The site on this tail fiber assembly protein posed a problem of mixed chemistry. Aromatic and aliphatic side chains from a helix, a loop and nearby strands lay among charged and amide groups, so a binder had to cover the greasy surface without stranding polar atoms that need water or a hydrogen-bond partner.

Target sequence: MAIYFKDGFYHDDFGGFVPKGAVEISEEKYVELLEGQAKGKQIIGDSTGNPVLVEPQPSPAHELKEGEWIISPSKLTALLNEQRAAVWEKIKQNGTIIYAVACM

Starting nanobody (VHH): QVQLQESGGGLVQAGGSLRLSCAASGNISSFLFIGWYRQAPGKEREFVAGIVLTKTYYADSVKGRFTISRDNAKNTVYLQMNSLKPEDTAVYYCAADVPGEAASYWGQGTQVTVSS

Co-folded model of the target and the binder:
């Protein structure tokens, strides 16, 4: 009984479909991958198409390239703009609070 | 699209037993994987037991105490939990993998609490 990987998992039992170029793995390897995924790791294909575990996304500014998390400049800019907006909202709230106290 | 619903959780004394059920909306005989995970407060979620194709797999911590089974006619998977320990206290999740889909389907979880 065999399990195959190509952007997802498949089996060939009972006439099941397996895409061309899928890599065969053992059931024991599949369970190992499930155990890692349960702990928050991600399953990706390596350069030969074999499924491997990688650490979860380190931040919203990261994107996955060839098995490595790399900072995306556009996502980093978006994240920084969100943080700046959140700080600005807090400054406006504090200003409102200060004004309300002064009027008491 | 697969929906999973757990039931059978509750409070039990150490040494006792519980039986969890997971009802699936899909045909479970076609699933690559269906099984159970658990997560205790402040801990990582962990694999408990599962059926991969036709074979059963268990985490070392539950071997000999827990038994997974399925009823394909009812689209239901069961987890019989015997000799329960306080360390088994957790939210238990049913999960399934469908061939060709990268993301797993998850139930909402059922609380199991084992008092000493």
């Amino acid at each position: 009984m065999a399990i195959y990987f190509k952007d997802g998992f498949y089996h060939d039992d009972f006439g099941g479909f397996v895409p061309k170029g899928a890599v065969e793995i053992s059931e024991e390897k599949y369970v190992e991958l499930l155990e890692g995924q349960a702990k928050g790791k991600q399953i990706i294909g390596d350069s030969t198409g074999n499924p491997v575990l990688v650490e979860p996304q380190p931040s919203p500014a990261h994107e996955l390239k060839e098995g490595e998390w790399i900072i995306s400049p556009s996502k980093l800019t978006a994240l920084l703009n969100e943080q700046r907006a959140a700080v600005w909202e807090k400054i406006k709230q504090n200003g409102t609070i200060i004004y309300a106290v002064a009027c008491m | 699209q697969v929906q999973l619903q757990e039931s059978g959780g509750g409070l039990v004394q150490a040494g006792g037993s519980l039986r969890l059920s997971c009802a699936a909306s899909g045909n479970i005989s076609s699933f690559l994987f269906i099984g159970w995970y658990r997560q205790a407060p402040g801990k990582e979620r962990e694999f408990v037991a599962g059926i991969v194709l036709t074979k059963t797999y268990y985490a070392d911590s539950v071997k000999g105490r827990f038994t997974i089974s399925r009823d394909n006619a009812k689209n239901t998977v069961y987890l019989q939990m015997n000799s329960l320990k306080p360390e088994d206290t957790a939210v238990y999740y049913c999960a399934a993998d469908v061939p060709g889909e990268a993301a797993s389907y998850w139930g909402q979880g059922t609380q199991v609490t084992v008092s000493s």

Every structure and outcome here was computed, and none was confirmed by experiment. Numbering runs sequentially along each chain and follows no antibody scheme. A script chose the substitutions, and each candidate was built on and compared with the best design so far, called the template.

The first candidate carried G100A in CDR3, where the glycine made a backbone-to-backbone hydrogen bond with target Phe9. The predicted outcome was a less stable complex, and the starting design remained the template. The variant could not be placed reliably on the target. Even a methyl group may have crowded this close approach of two backbones, or disfavored a loop conformation open to glycine.

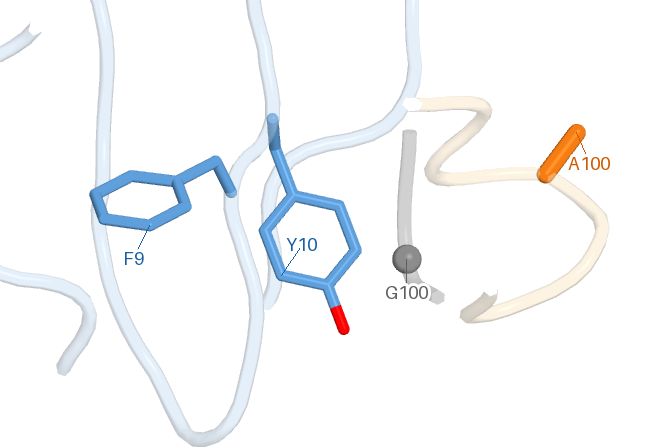
G100A laid onto the template's pose beside target Phe9 and Tyr10, with the old side chain gray, the new one orange and target residues blue. Dashes in these pictures mark polar contacts in a single prediction; the description keeps to bonds found in a majority of the models.

Y57V, G100S and S104P came together. In CDR2, Tyr57 had hydrogen-bonded to target Glu27 and rested against Val31; in CDR3, Gly100 had bonded to target Phe9, and Ser104 had grazed target Gln37. The substitutions left the nanobody a much weaker predicted binder and were dropped. No dependable binding mode emerged. Valine lacks tyrosine's reach and hydroxyl, and the other two changes restrict the backbone, so any could have contributed.

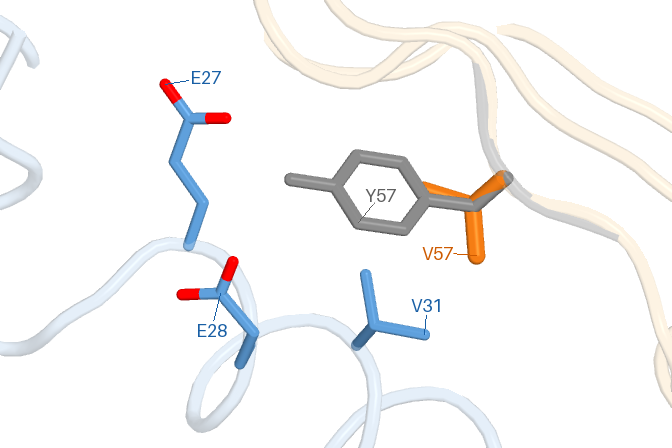
Y57V laid onto the template's pose, with target Glu27, Glu28 and Val31.

The next candidate combined L32F and F33Y in CDR1 with G100P. Leu32 had nestled among target Ile3, Phe9, His11 and Tyr30, Phe33 had lain against target Tyr30 and Leu34, and Gly100 had paired with target Phe9. The prediction flagged it as probably far looser than the template, which was kept. Its placement was uncertain. Proline removes a backbone NH and both CDR1 changes add bulk, but their effects could not be separated.

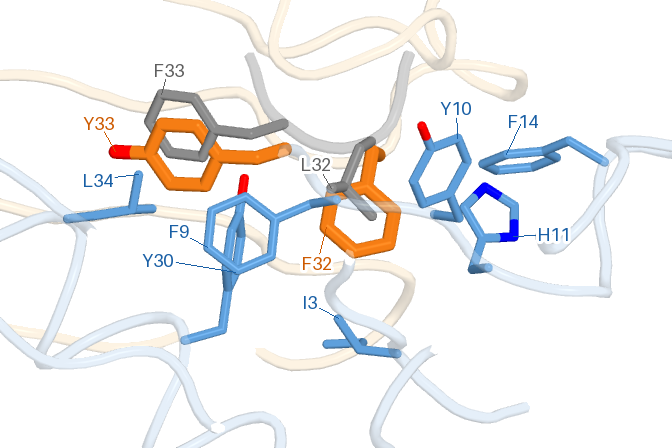
L32F and F33Y with target Ile3, Phe9, His11, Tyr30 and Leu34.

L53P, V98S and G100Y altered two loops. Leu53 in CDR2 had contacted target Met1 and His11, while in CDR3 Val98 had brushed target Phe9 and Gly100 had bonded to its backbone. Together they sharply lowered predicted affinity and were discarded. The model settled on no clear arrangement. Proline may have distorted CDR2, or exchanging glycine for a large ring may have disrupted the backbone pairing.

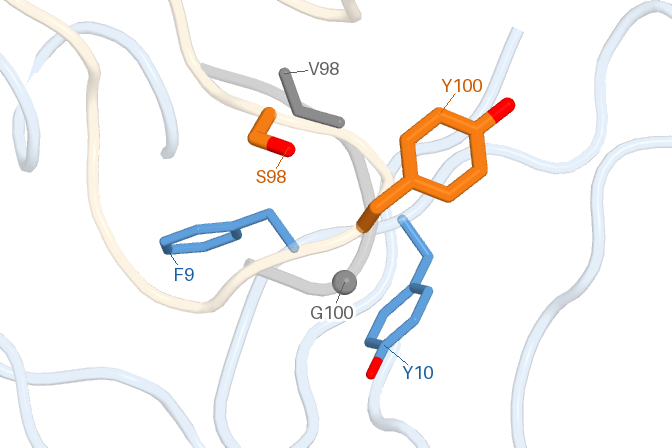
G100Y and V98S laid onto the template's pose near target Phe9 and Tyr10.

L32Y alone replaced the leucine surrounded by target Ile3, Phe9, His11 and Tyr30. According to the prediction, this variant bound far worse than the template, and it was not kept. Its contacts could not be trusted, but the loss belonged to one substitution. A rigid phenol was probably too large for the space that leucine occupied.

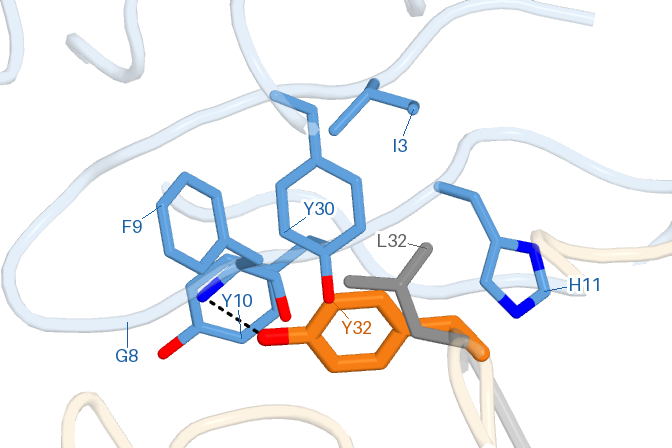
L32Y among target Ile3, Phe9, Tyr10, His11 and Tyr30.

L32F, F33W and L53I followed. Leu32 had occupied that same cluster, Phe33 had covered target Tyr30 and Leu34, and Leu53 had met target Met1 and His11. The computed outcome was a greatly destabilized complex, so the template stood. No reliable pose was found. The result fitted the idea that an aromatic ring crowds binder position 32, although the tryptophan or isoleucine could have shared the blame.

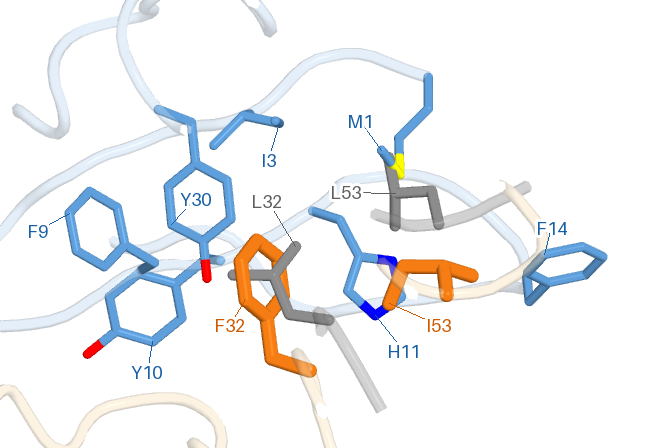
L32F and L53I with target Met1, Ile3, Phe9, His11 and Tyr30.

K55R changed a CDR2 lysine that only skimmed target Glu27 and Glu28. It left the nanobody a stronger predicted binder, and this candidate became the template. Arginine touched the two glutamates just as lightly, while binder Pro99 gained a contact with target His11. The broad guanidinium group may have suited the acidic patch, but the local contacts did not explain the gain.

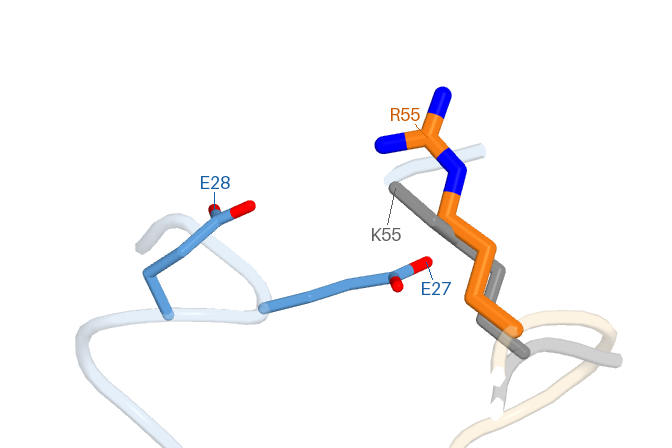
K55R near target Glu27 and Glu28.

S104G removed a CDR3 side chain that lay just within reach of target Gln37. It was flagged in the prediction as probably looser than the template and was set aside. The glycine kept no consistent contact with the target. Losing a weak polar interaction, or making the loop more flexible, could account for this.

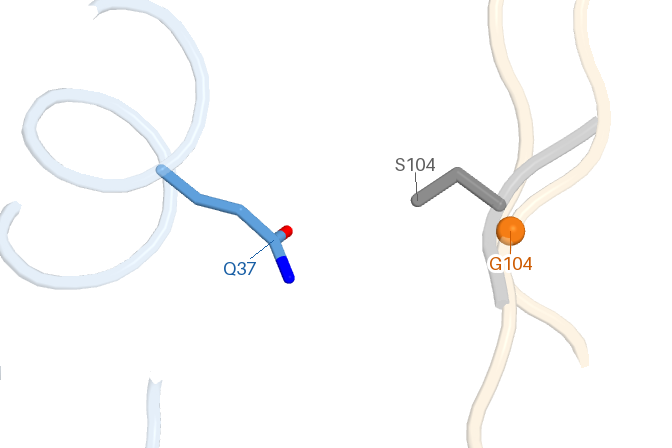
S104G beside target Gln37.

L53D put a carboxylate where the CDR2 leucine had leaned on target Met1 and His11. It lowered predicted affinity steeply, and leucine stayed. The variant had no well-defined position on the target. Aspartate probably gave up nonpolar contact while bringing a charge that is costly to strip of water.

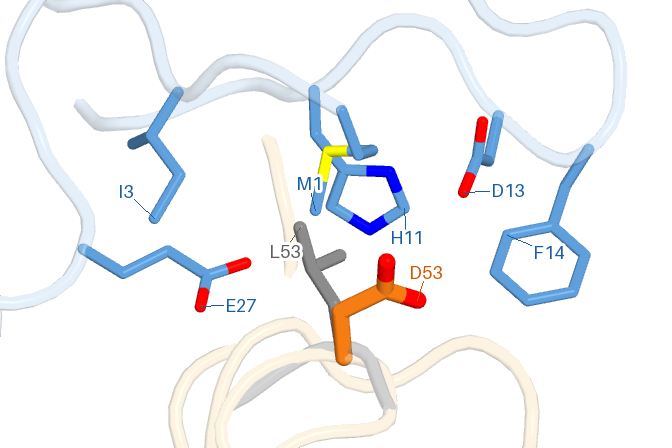
L53D with target Met1, Ile3, His11, Asp13 and Glu27.

P99M replaced the CDR3 proline resting on target His11. According to the prediction, the variant bound worse than the template, so proline was retained. Methionine kept that contact and also reached target Tyr10. The extra contact did not explain the loss; proline may have helped to shape the loop next to binder Gly100.

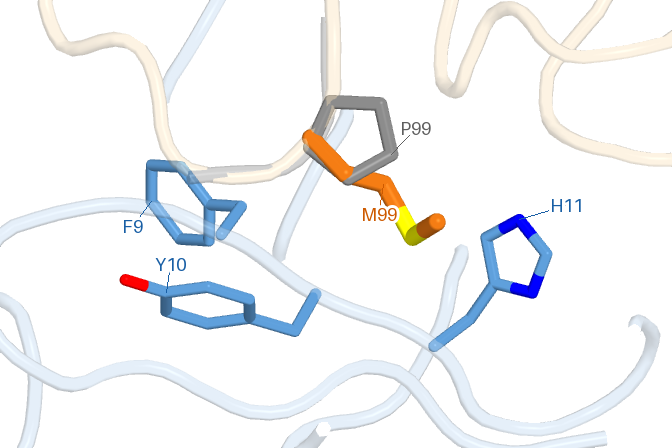
P99M with target Phe9, Tyr10 and His11.

L32V, Y57L and A102S spanned all three CDRs. Leu32 had sat among target Ile3, Phe9, His11 and Tyr30. Tyr57 had bonded to target Glu27 and lain along Glu27, Glu28 and Val31, while Ala102 had scarcely reached target Asp7. The predicted outcome was a far less stable complex, and none was kept. Without a credible pose the cause stayed open, though removing tyrosine's ring and hydroxyl was again a plausible contributor.

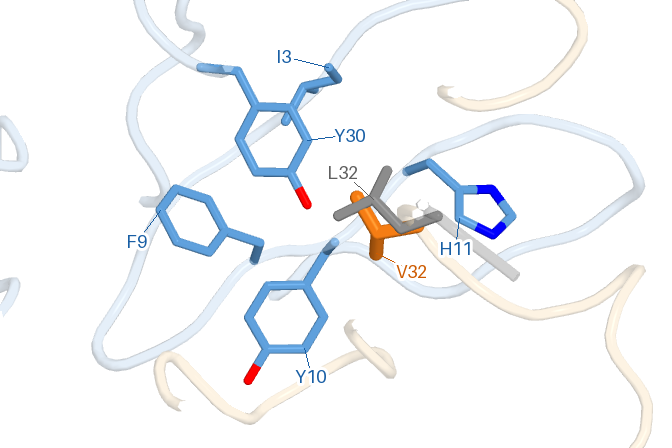
L32V among target Ile3, Phe9, Tyr10, His11 and Tyr30.

Another candidate joined L32S, L53I and S104Q. Leu32 had filled its usual cluster, Leu53 had touched target Met1 and His11, and Ser104 had grazed target Gln37. These left the nanobody a weaker predicted binder, and the template held. Ser32 contacted only target Tyr30, now with a hydrogen bond. Ile53 added target Ile3, Gln104 settled against target Gln37, and Pro99 lost target His11. Reduced nonpolar coverage at position 32 may have outweighed the additions.

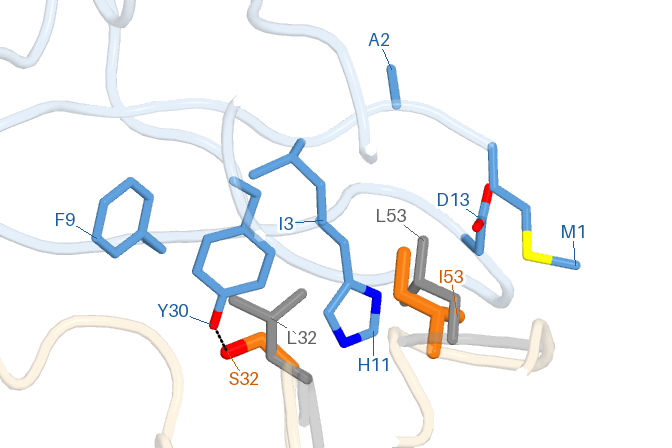
L53I and L32S with target Met1, Ile3, Phe9, His11 and Tyr30.

A102I enlarged the CDR3 alanine that made only glancing contact with target Asp7. The prediction flagged it as probably tighter than the template, and it was carried forward with K55R. Ile102 lay against target Phe5, Asp7 and Ile43 and made a backbone hydrogen bond to target Gln37. It had probably reached a hydrophobic patch too distant for alanine.

The wider interface shifted too. Binder Ser104 bonded to target Gln37, framework Trp106 met target Ala38, and Leu32 traded target Ile3 for Tyr10. Binder Asp97 lost its hydrogen bond to target Tyr30, and Pro99 its contact with target His11.

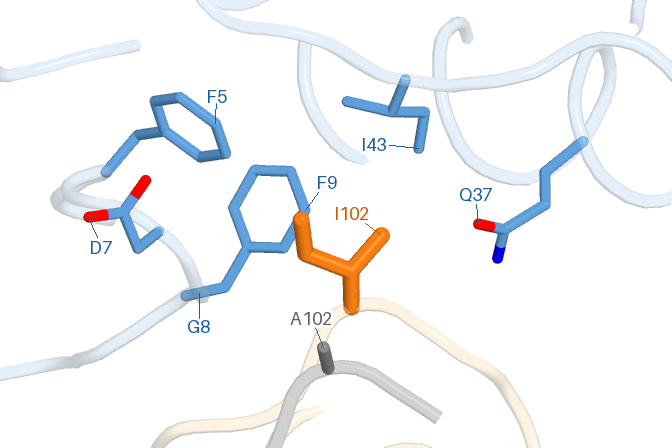
A102I with target Phe5, Asp7, Gln37 and Ile43.

S30F placed a ring where a CDR1 serine had lightly touched target His11. It kept predicted affinity about unchanged and was not adopted. The phenylalanine found no lasting partner on the target, which suggested that its added surface lay outside the interface.

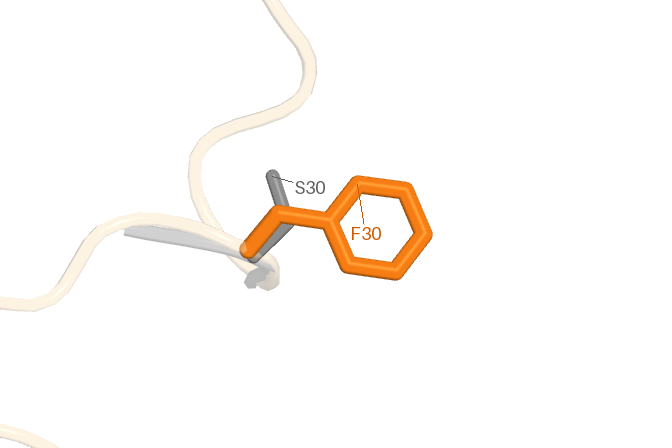
S30F in the binder, with no target residue near enough to be drawn.

D97N, A103N and S104M all fell in CDR3. Asp97 had rested on target Leu34, Ala103 had brushed target Gln37, and Ser104 had hydrogen-bonded to that glutamine. According to the prediction, this candidate bound better than the template, and all three were carried forward.

Asn97 hydrogen-bonded to target Tyr30 and Asn103 to target Gln37, while Met104 covered target Leu34 and made a backbone hydrogen bond to Gln37. Binder Glu101 gained a backbone pairing with target Phe9, Leu32 regained target Ile3, and Tyr57 lost target Glu28. Neutral amides beside a flexible nonpolar chain plausibly matched this mixed face of the helix, but no single substitution could be credited.

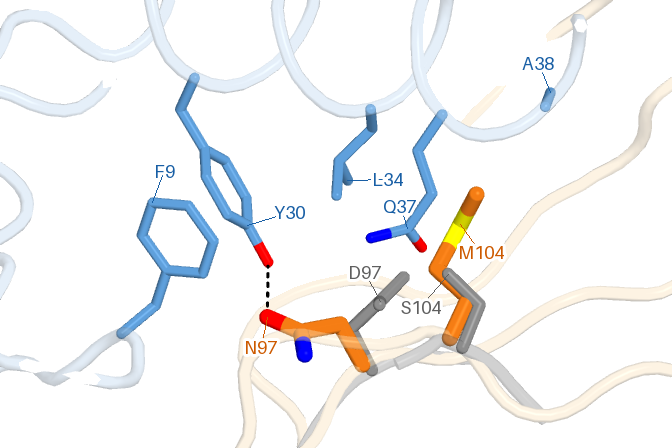
S104M and D97N with target Phe9, Tyr30, Leu34, Gln37 and Ala38.

L32M exchanged the leucine that now touched target Ile3, Phe9, Tyr10 and Tyr30. The computed outcome was a complex of about the same stability, so leucine remained. Methionine kept those partners and added target His11, while framework Phe47 lost target Glu35. A flexible nonpolar chain of similar volume apparently filled the space about as well.

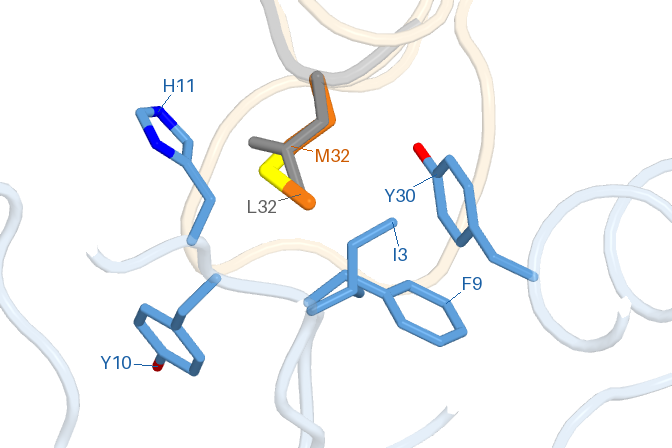
L32M among target Ile3, Phe9, Tyr10, His11 and Tyr30.

L32I, F33M and P99L were tried together. Leu32 had touched target Ile3, Phe9, Tyr10 and Tyr30, Phe33 had covered target Tyr30 and Leu34, and Pro99 had skimmed target Phe9. They left the nanobody a roughly equal predicted binder, and the template was unchanged. Ile32 swapped target Ile3 for His11, Met33 kept the phenylalanine's partners, Leu99 reached target Tyr10, and Asn97 added packing against target Tyr30. Nonpolar coverage seemed to be preserved, and any cost of losing the proline was small or offset here.

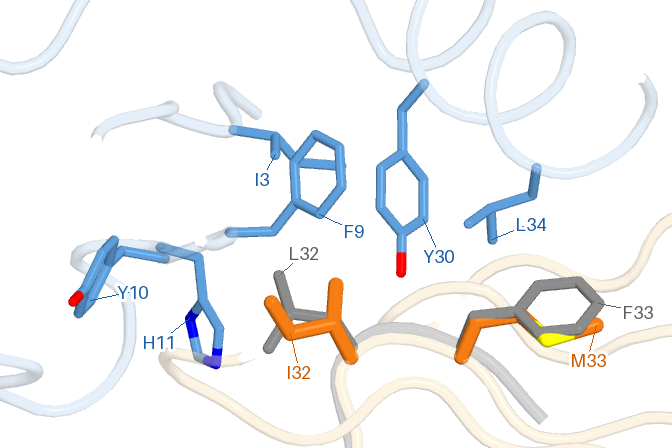
L32I and F33M with target Phe9, Tyr10, His11, Tyr30 and Leu34.

The best design overall carried K55R, D97N, A102I, A103N and S104M. It was predicted to bind far better than the starting nanobody, and its interface was modelled with confidence.

Final sequence: QVQLQESGGGLVQAGGSLRLSCAASGNISSFLFIGWYRQAPGKEREFVAGIVLTRTYYADSVKGRFTISRDNAKNTVYLQMNSLKPEDTAVYYCAANVPGEINMYWGQGTQVTVSS

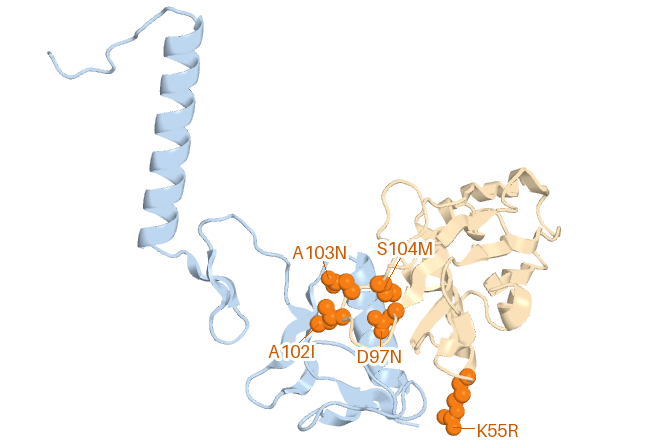
The whole final complex, with the target pale blue, the binder pale orange and side chains that differ from the start as orange spheres.

The predictions favored a medium-sized nonpolar side chain at binder position 32, against target Phe9 and Tyr30. Leucine and methionine served, as did isoleucine in one combination. They also favored nonpolar residues at position 33, over target Tyr30 and Leu34, and at position 53, beside target Met1 and His11. Binder Tyr57 and Arg55 faced the acidic end of the helix. Framework Tyr37, Glu44, Arg45, Phe47 and Trp106 contacted the helix farther along but were never varied.

In CDR3, the predictions favored glycine at 100 for backbone pairing with target Phe9, and isoleucine at 102 to reach target Phe5 and Ile43. Asn97, Asn103 and Met104 were favored as a set, engaging target Tyr30, Gln37 and Leu34. Single substitutions argued against tyrosine at 32, aspartate at 53, methionine at 99, alanine at 100 and glycine at 104. Phenylalanine or smaller residues at 32, aliphatic replacements for Tyr57 and the other replacements tried for Gly100 also looked unfavorable, though only ever in combination with other changes.